# Mutating a minibinder against NosL

The target was bacterial NosL: MKKILLACVLLSSLLFSYSMDYDKESECLVRKIKVHKGPQWVSKIELLDGKKLFFSSPKSMFEFYHQPGRWFDIGVKSEDDFKEILVMDYNSLQPINAKGAFYVYGSSVTSPAGDDLVPFKSYEDAQAFAKKYNGKRVFAFSDVKESLIRLLNNKL

The starting binder was: SPYRMIHRIYLPVFIDLRKDLKEFMRKGEYPLSEDSKRLAEKIIADLDRIARGEILSDREMYHLLQRLDEFAGVLQYVEAQAAQ

The two are predicted to dock like this:
């Protein structure tokens, strides 16, 4: 397993094209607030047709990800329409692949959207943050279910 | 294009990764979600093409590298769960 992990990290490090390319007028699709005011929280979904969607926080991105049909004009049929999904690594402030990131739930840190998930590029970084800021759990991308998002929005 | 340079420079890494990843999937020592298995199958499909001597397009290489980044996260997660 270590050899596979090292090769994946080496090869994926060749991606210099991750770009969190919002401007000062870019708004969160879900919350309709300007994303530039919270740069560590911004998330992006780029569609296969080149449309770029920005979100003011990871929770906001996951709201769209789990129920894209609520935004009828965007026209997403399934996750197969997504070219890339980005979040900001909280420690380095670098954009990272959201599907390979780790998310701290239940910490004392809040986003522009309130209670939220704090994203990290590595599991070790997420664990260290959780210990320091009283995080309850570390989730992989696939573990962030719609029910967790409803909980973060106080709807359960 | 920079992606053709990646193909030329890192071909041995792709070849070794293909071998190791196929063995890892066949052994099944770690529980993987169905989504993680599908991710690995997509990666293997492109590694098979590379091993046959195909040159992936820039878009195909970009998506392969994205999937490898995602799979690195999968491996970190399952390793951490096994250590608990």
């Amino acid at each position: 397993m270590k050899k596979i992990l090292l090769a994946c990290v080496l090869l994926s490090s060749l991606l210099f094209s991750y770009s969190m390319d919002y401007d000062k007028e870019s708004e969160c699709l879900v919350r309709k607030i300007k994303v530039h005011k919270g740069p560590q929280w911004v998330s992006k979904i780029e569609l296969l047709d080149g449309k770029k969607l920005f979100f003011s926080s990871p929770k906001s991105m996951f709201e769209f990800y789990h129920q894209p049909g609520r935004w009828f004009d965007i026209g997403v049929k399934s996750e197969d329409d997504f070219k890339e999904i980005l979040v900001m690594d909280y420690n380095s402030l670098q954009p990272i692949n959201a599907k390979g990131a780790f998310y701290v739930y239940g910490s004392s840190v809040t986003s522009p959207a309130g209670d939220d998930l704090v994203p990290f590029k590595s599991y070790e970084d997420a664990q260290a943050f959780a210990k320091k800021y009283n995080g309850k759990r570390v989730f992989a991308f696939s573990d962030v279910k719609e029910s967790l998002i409803r909980l973060l929005n106080n709807k359960l | 294009s920079p992606y053709r340079m990646i193909h030329r420079i890192y071909l041995p890494v792709f070849i070794d990764l293909r071998k190791d990843l196929k063995e890892f999937m066949r052994k099944g020592e770690y529980p993987l979600s169905e989504d993680s298995k599908r991710l690995a199958e997509k990666i293997i499909a492109d590694l098979d093409r590379i091993a046959r001597g195909e040159i992936l397009s820039d878009r195909e290489m970009y998506h392969l590298l994205q999937r490898l980044d995602e799979f690195a996260g999968v491996l970190q997660y399952v390793e951490a769960q096994a250590a608990q």

Every structure and binding outcome described here was computed rather than measured.

## Trial 1: Q66M/L75K

Predicted affinity went down with Q66M/L75K, so the starting design remained the parent sequence. On binder helix 3, Gln66 had made a backbone hydrogen bond to target Asn97, and Leu75 had rested against target Met1, Ile4 and Leu5. The mutant could not be placed reliably. A charge among those nonpolar residues may have been costly, but neither mutation was tested alone.

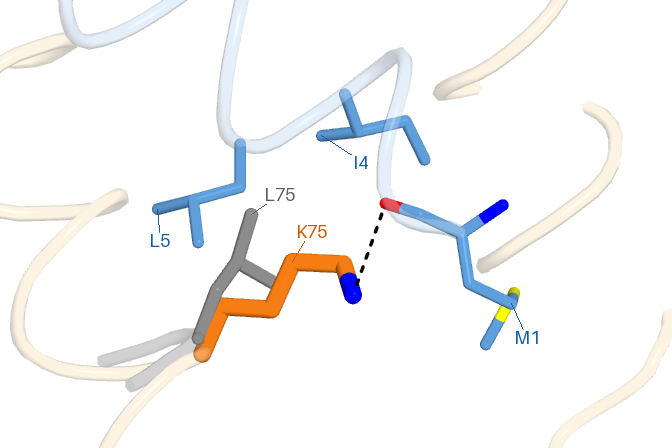
L75K is shown with the old side chain gray, the new one orange, and target Met1, Ile4 and Leu5 blue. In every panel, a dashed line is a polar contact in that particular model; the text follows the consensus of the predictions, so the two can differ.

## Trial 2: Y62H/H63L

The Y62H/H63L variant was predicted to bind about as strongly as the parent sequence and was not kept. Binder His62 preserved the tyrosine's contact with target Leu15 but lost its hydrogen bond to Glu84. Binder Gln66 picked up that partner, perhaps compensating. Position 63 gave up only a glancing contact with target Lys83.

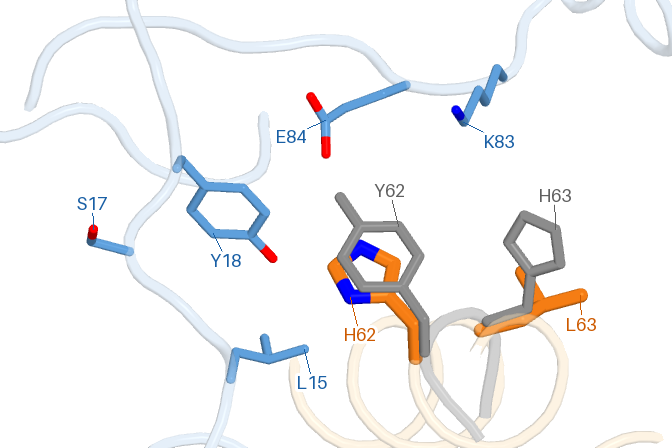
Y62H/H63L appears with target Leu15, Lys83 and Glu84.

## Trial 3: G73K/L75I

With G73K/L75I included, the binder was expected to track the parent sequence closely, and neither mutation was retained. Binder Lys73 leaned on target Gly100 and Phe102, which glycine had only grazed, and hydrogen-bonded to the Lys121 backbone. Losses may have offset this: binder Ile75 missed target Ile4, and hydrogen bonds to target Asn97 and Tyr123 disappeared.

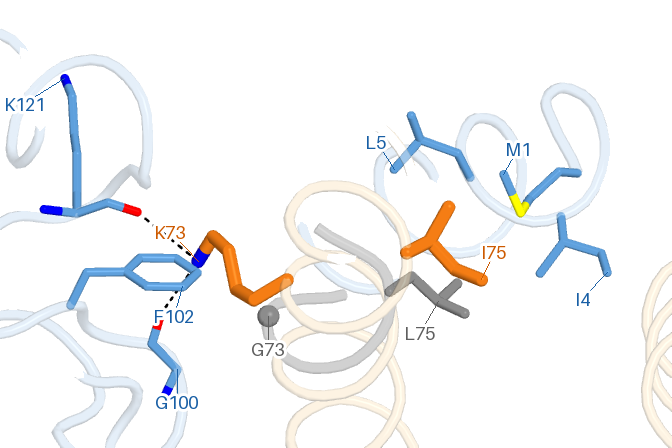
G73K/L75I is drawn with target Met1, Ile4, Leu5, Gly100, Phe102 and Lys121.

## Trial 4: I6V/H63D

I6V/H63D tightened the modelled hold on the target, and both mutations entered the parent sequence. On binder helix 1, Val6 kept isoleucine's contact with target Leu14, while Asp63 on helix 3 found no stable partner. The benefit may have been indirect, since binder Asp20 gained a salt bridge with target Lys3 and binder Tyr62 settled against target Lys83.

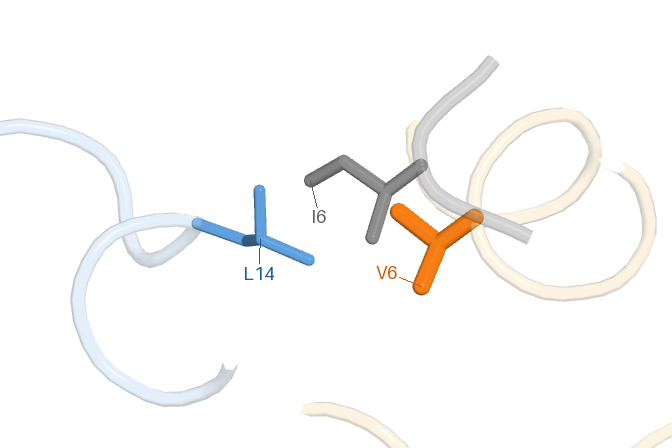
I6V is shown beside target Leu14.

## Trial 5: R59E/Q81M

Against the parent sequence, the predicted outcome for R59E/Q81M was a large gain, and both were carried forward. Binder Arg59 had skimmed target Leu48 and Lys83, whereas Glu59 formed a salt bridge with that lysine. Met81 lost glutamine's hydrogen bond to target Tyr123. Replacing like charges with opposite ones was a plausible explanation, although this trial did not isolate it.

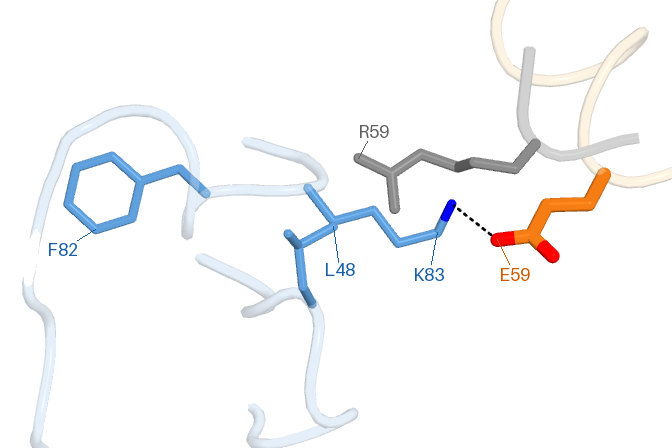
R59E appears with target Leu48, Phe82 and Lys83.

## Trial 6: D69H/A80L

Computed affinity fell sharply with D69H/A80L, which was discarded. In the parent sequence, Asp69 touched target Ser12, hydrogen-bonded to Tyr18 and formed a salt bridge with Lys121. His69 merely lay against target Ser12 and Asn97. Binder Leu80 met target Tyr123 as alanine had, but binder Gln76 lost its hydrogen bond to that residue's backbone. These polar losses may have added up.

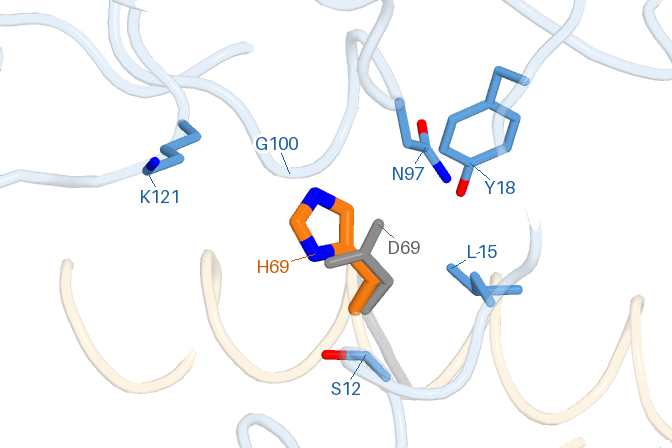
D69H is drawn with target Ser12, Tyr18, Asn97 and Lys121.

## Trial 7: P2F/Q76N

The P2F/Q76N variant was predicted to bind far less strongly and was dropped. Binder loop position 2 contacted target Phe16 either way. Binder Gln76 had reached target Leu5, Phe102 and the Tyr123 backbone, but Asn76, one methylene shorter, only brushed Leu5. Neighbouring Tyr77 also lost target Ala140 and Asp143, suggesting that this end of helix 3 had loosened.

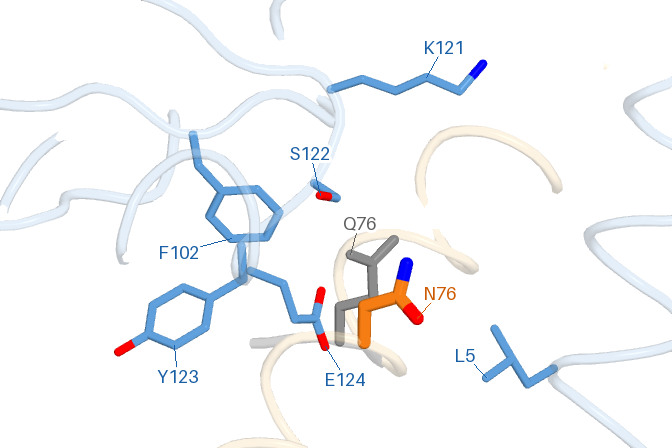
Q76N is shown with target Leu5, Phe102 and Tyr123.

## Trial 8: Y30L/Q84A

With Y30L/Q84A, the binder was expected to underperform the parent sequence, which stayed unchanged. Both sites lay in binder loops. Leu30 retained tyrosine's contact with target Met1, and Ala84 lost only a faint contact with target Tyr123. The contacts did not explain the decline.

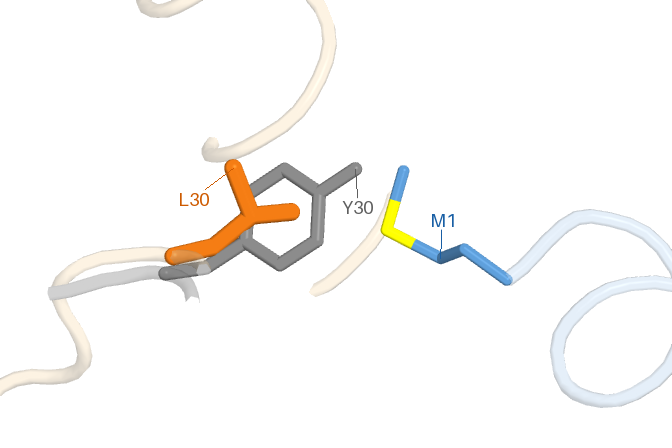
Y30L appears beside target Met1.

## Trial 9: E59R/D69P

E59R/D69P made the modelled hold much looser and was rejected. Restoring binder Arg59 removed the salt bridge with target Lys83, while Pro69 kept target Ser12 but lost Tyr18 and Lys121. Binder Gln76's hydrogen bond to target Tyr123 also vanished. Proline lacks a backbone amide hydrogen, so it may additionally have disturbed helix 3.

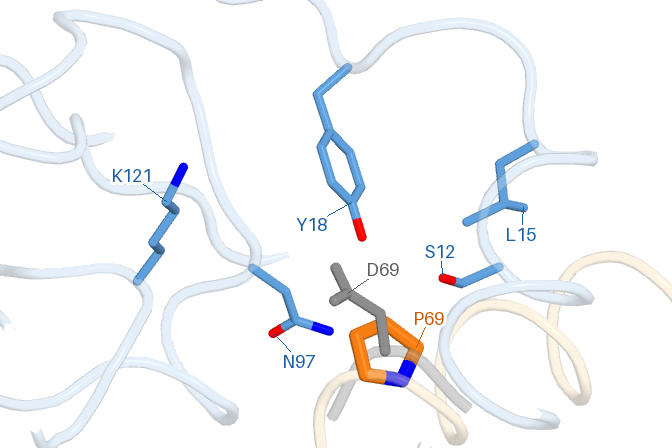
D69P is drawn with target Ser12, Tyr18 and Lys121.

## Trial 10: L17W/Q66F

Relative to the parent sequence, L17W/Q66F was a predicted wash and was not adopted. Binder Trp17 kept target Ile4 and Ala7, adding Cys8, Leu11 and a hydrogen bond to the Ile4 backbone. Phe66 traded glutamine's hydrogen bond to target Glu84 for packing. Binder Tyr10, Val13 and Asp20 lost contacts, so the bulky tryptophan may have gained at its neighbours' expense.

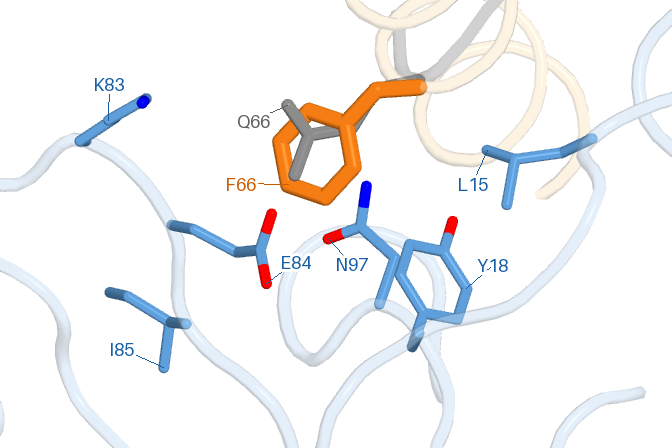
Q66F is shown with target Tyr18, Glu84 and Asn97.

## Trial 11: D63W/E70Y

Predicted affinity dropped steeply with D63W/E70Y, and the parent sequence stood. Binder Asp63 had by then acquired a salt bridge with target Lys83, which tryptophan could only lie against. Tyr70 contacted target Lys99 as glutamate had, and binder Asp69 lost its salt bridge with target Lys121. Removing two negative charges probably suited this lysine-rich surface poorly.

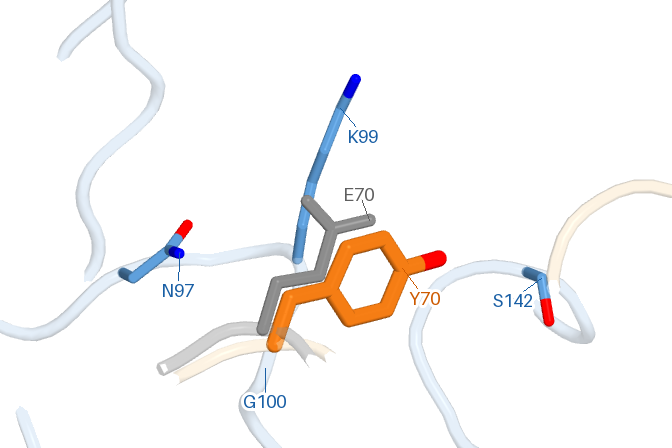
E70Y appears with target Asn97, Lys99 and Gly100.

## Trial 12: L68F/Q76R

The L68F/Q76R variant was computed to bind much less strongly and was set aside. Binder Phe68 covered target Cys8 and Leu11, just as leucine had. Arg76 kept target Leu5 but lost Phe102 and the Tyr123 hydrogen bond, perhaps being too long for the site. Binder Asp69's salt bridge with target Lys121 also broke.

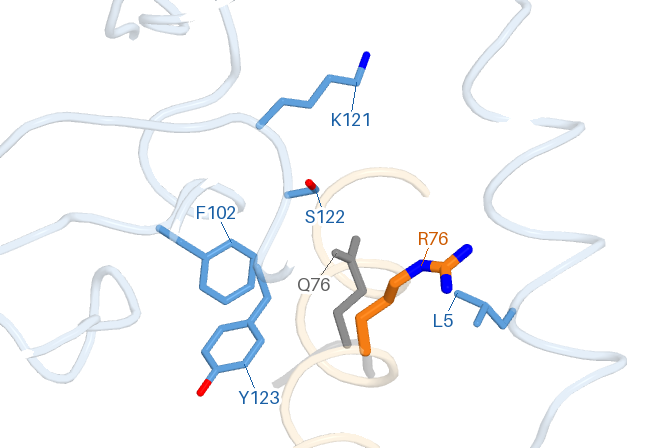
Q76R is drawn with target Leu5, Phe102 and Tyr123.

## Trial 13: Q66M/D69S

With Q66M/D69S, the binder was expected to outbind the parent sequence, and so replaced it. Binder Met66 gave up target Tyr18 and the Glu84 hydrogen bond, but nestled against Leu15, Glu84 and Asn97 while keeping its backbone bond to Asn97. Ser69 exchanged aspartate's contacts, including the salt bridge, for a hydrogen bond to target Asn97.

A flexible nonpolar side chain and a small polar one apparently suited this patch together. Methionine's acceptance here also pointed toward L75K as the problem in trial 1, although the backgrounds differed.

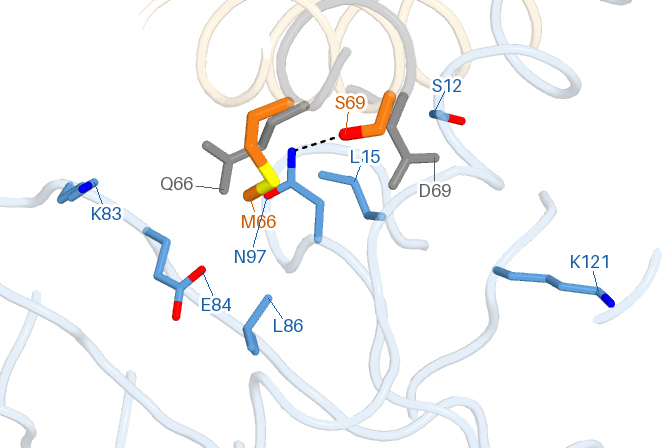
Q66M/D69S is shown with target Leu15, Glu84, Asn97 and Lys121.

## Trial 14: F24K/Q76S

F24K/Q76S greatly loosened the predicted hold and was not kept. On binder helix 1, Lys24 retained target Ile4 but lost Met1. Ser76 preserved the hydrogen bond to target Tyr123 without glutamine's packing against Leu5, Phe102 and Ser122, and binder Tyr77 lost target Ala140 and Asp143. Keeping that hydrogen bond was evidently not enough.

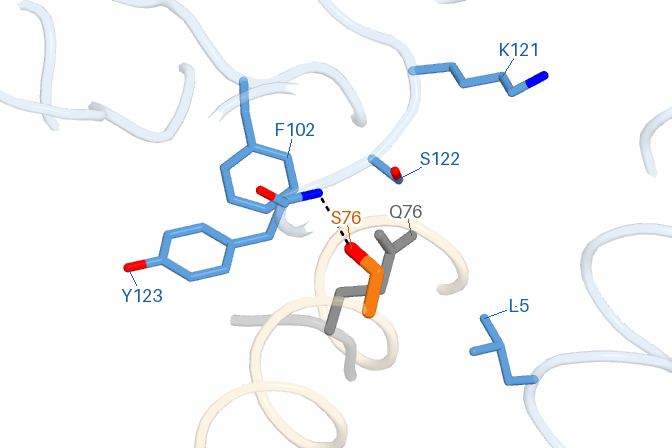
Q76S appears with target Leu5, Phe102, Ser122 and Tyr123.

## Trial 15: E70Y/Y77N

The computed outcome for E70Y/Y77N was a large loss against the parent sequence, which was retained. Binder Glu70 had contacted target Lys99, while Tyr77 had covered target Phe102 and Ala140 and hydrogen-bonded to Asp143. Neither replacement held a lasting contact. Binder Tyr62 and Met66 also lost interactions, suggesting disruption along helix 3.

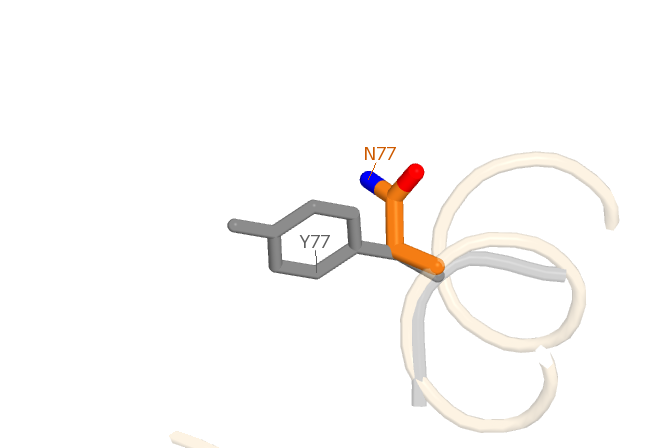
Y77N is shown with the old binder laid onto the new pose and no target residue close enough to draw.

## Trial 16: F24L/Q76W

Predicted affinity was far lower with F24L/Q76W, which was discarded. Binder Leu24 kept target Ile4 but no longer reached Met1. Trp76 lay against target Leu5, Phe102 and Tyr123, yet lost Ser122 and the backbone hydrogen bond. Aromatic bulk seemingly could not make up for the losses at the two sites.

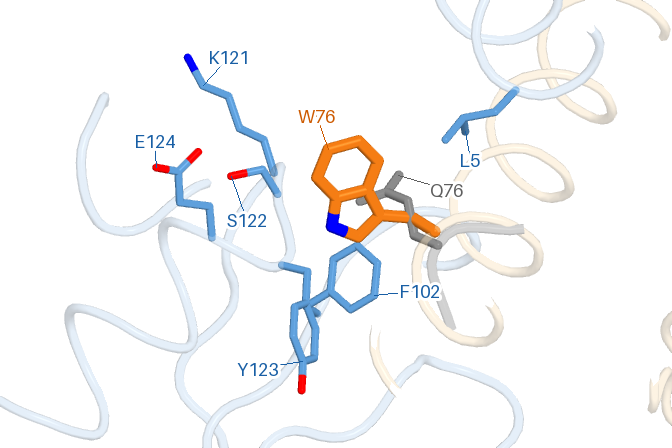
Q76W is drawn with target Leu5, Phe102, Ser122 and Tyr123.

## The final design

The best design came from trial 13, carried I6V/R59E/H63D/Q66M/D69S/Q81M, and was predicted to bind far better than the start.

Its sequence was: SPYRMVHRIYLPVFIDLRKDLKEFMRKGEYPLSEDSKRLAEKIIADLDRIARGEILSDEEMYDLLMRLSEFAGVLQYVEAMAAQ

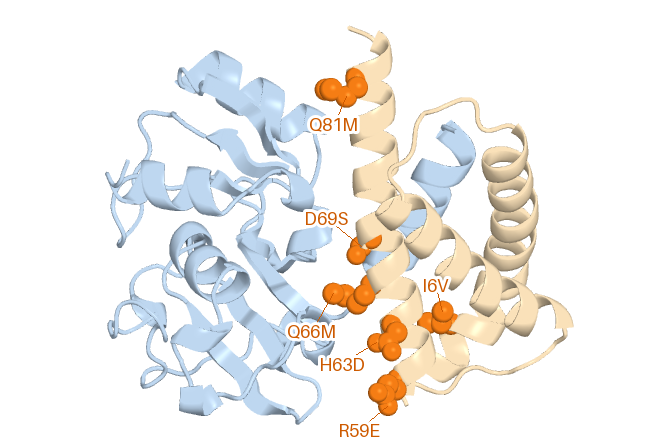
The final complex is shown with the target pale blue, the binder pale orange and the mutated side chains as orange spheres.

## What NosL wanted from a binder

The predictions favored a largely nonpolar face against the target's N-terminal stretch, from Met1 to Leu15. Binder Val6, Tyr10, Val13, Phe14, Leu17, Phe24, Tyr30, Tyr62, Leu65, Leu68 and Leu75 supplied it. Around target Phe102, they favored binder Gln76 and Tyr77, each combining packing with a hydrogen bond. Every variant replacing either fared far worse, though always alongside another mutation.

They also favored binder Met66 with Ser69 near target Asn97, and acidic residues at binder positions 59, 63 and 70 near target lysines, although the Lys83 salt bridges were not among the final model's contacts. Designs with lysine at 24 or 75, histidine or proline at 69, or aromatics replacing the acids at 63 and 70 were disfavored. Added bulk at 17 or 73 brought extra contacts without a predicted gain.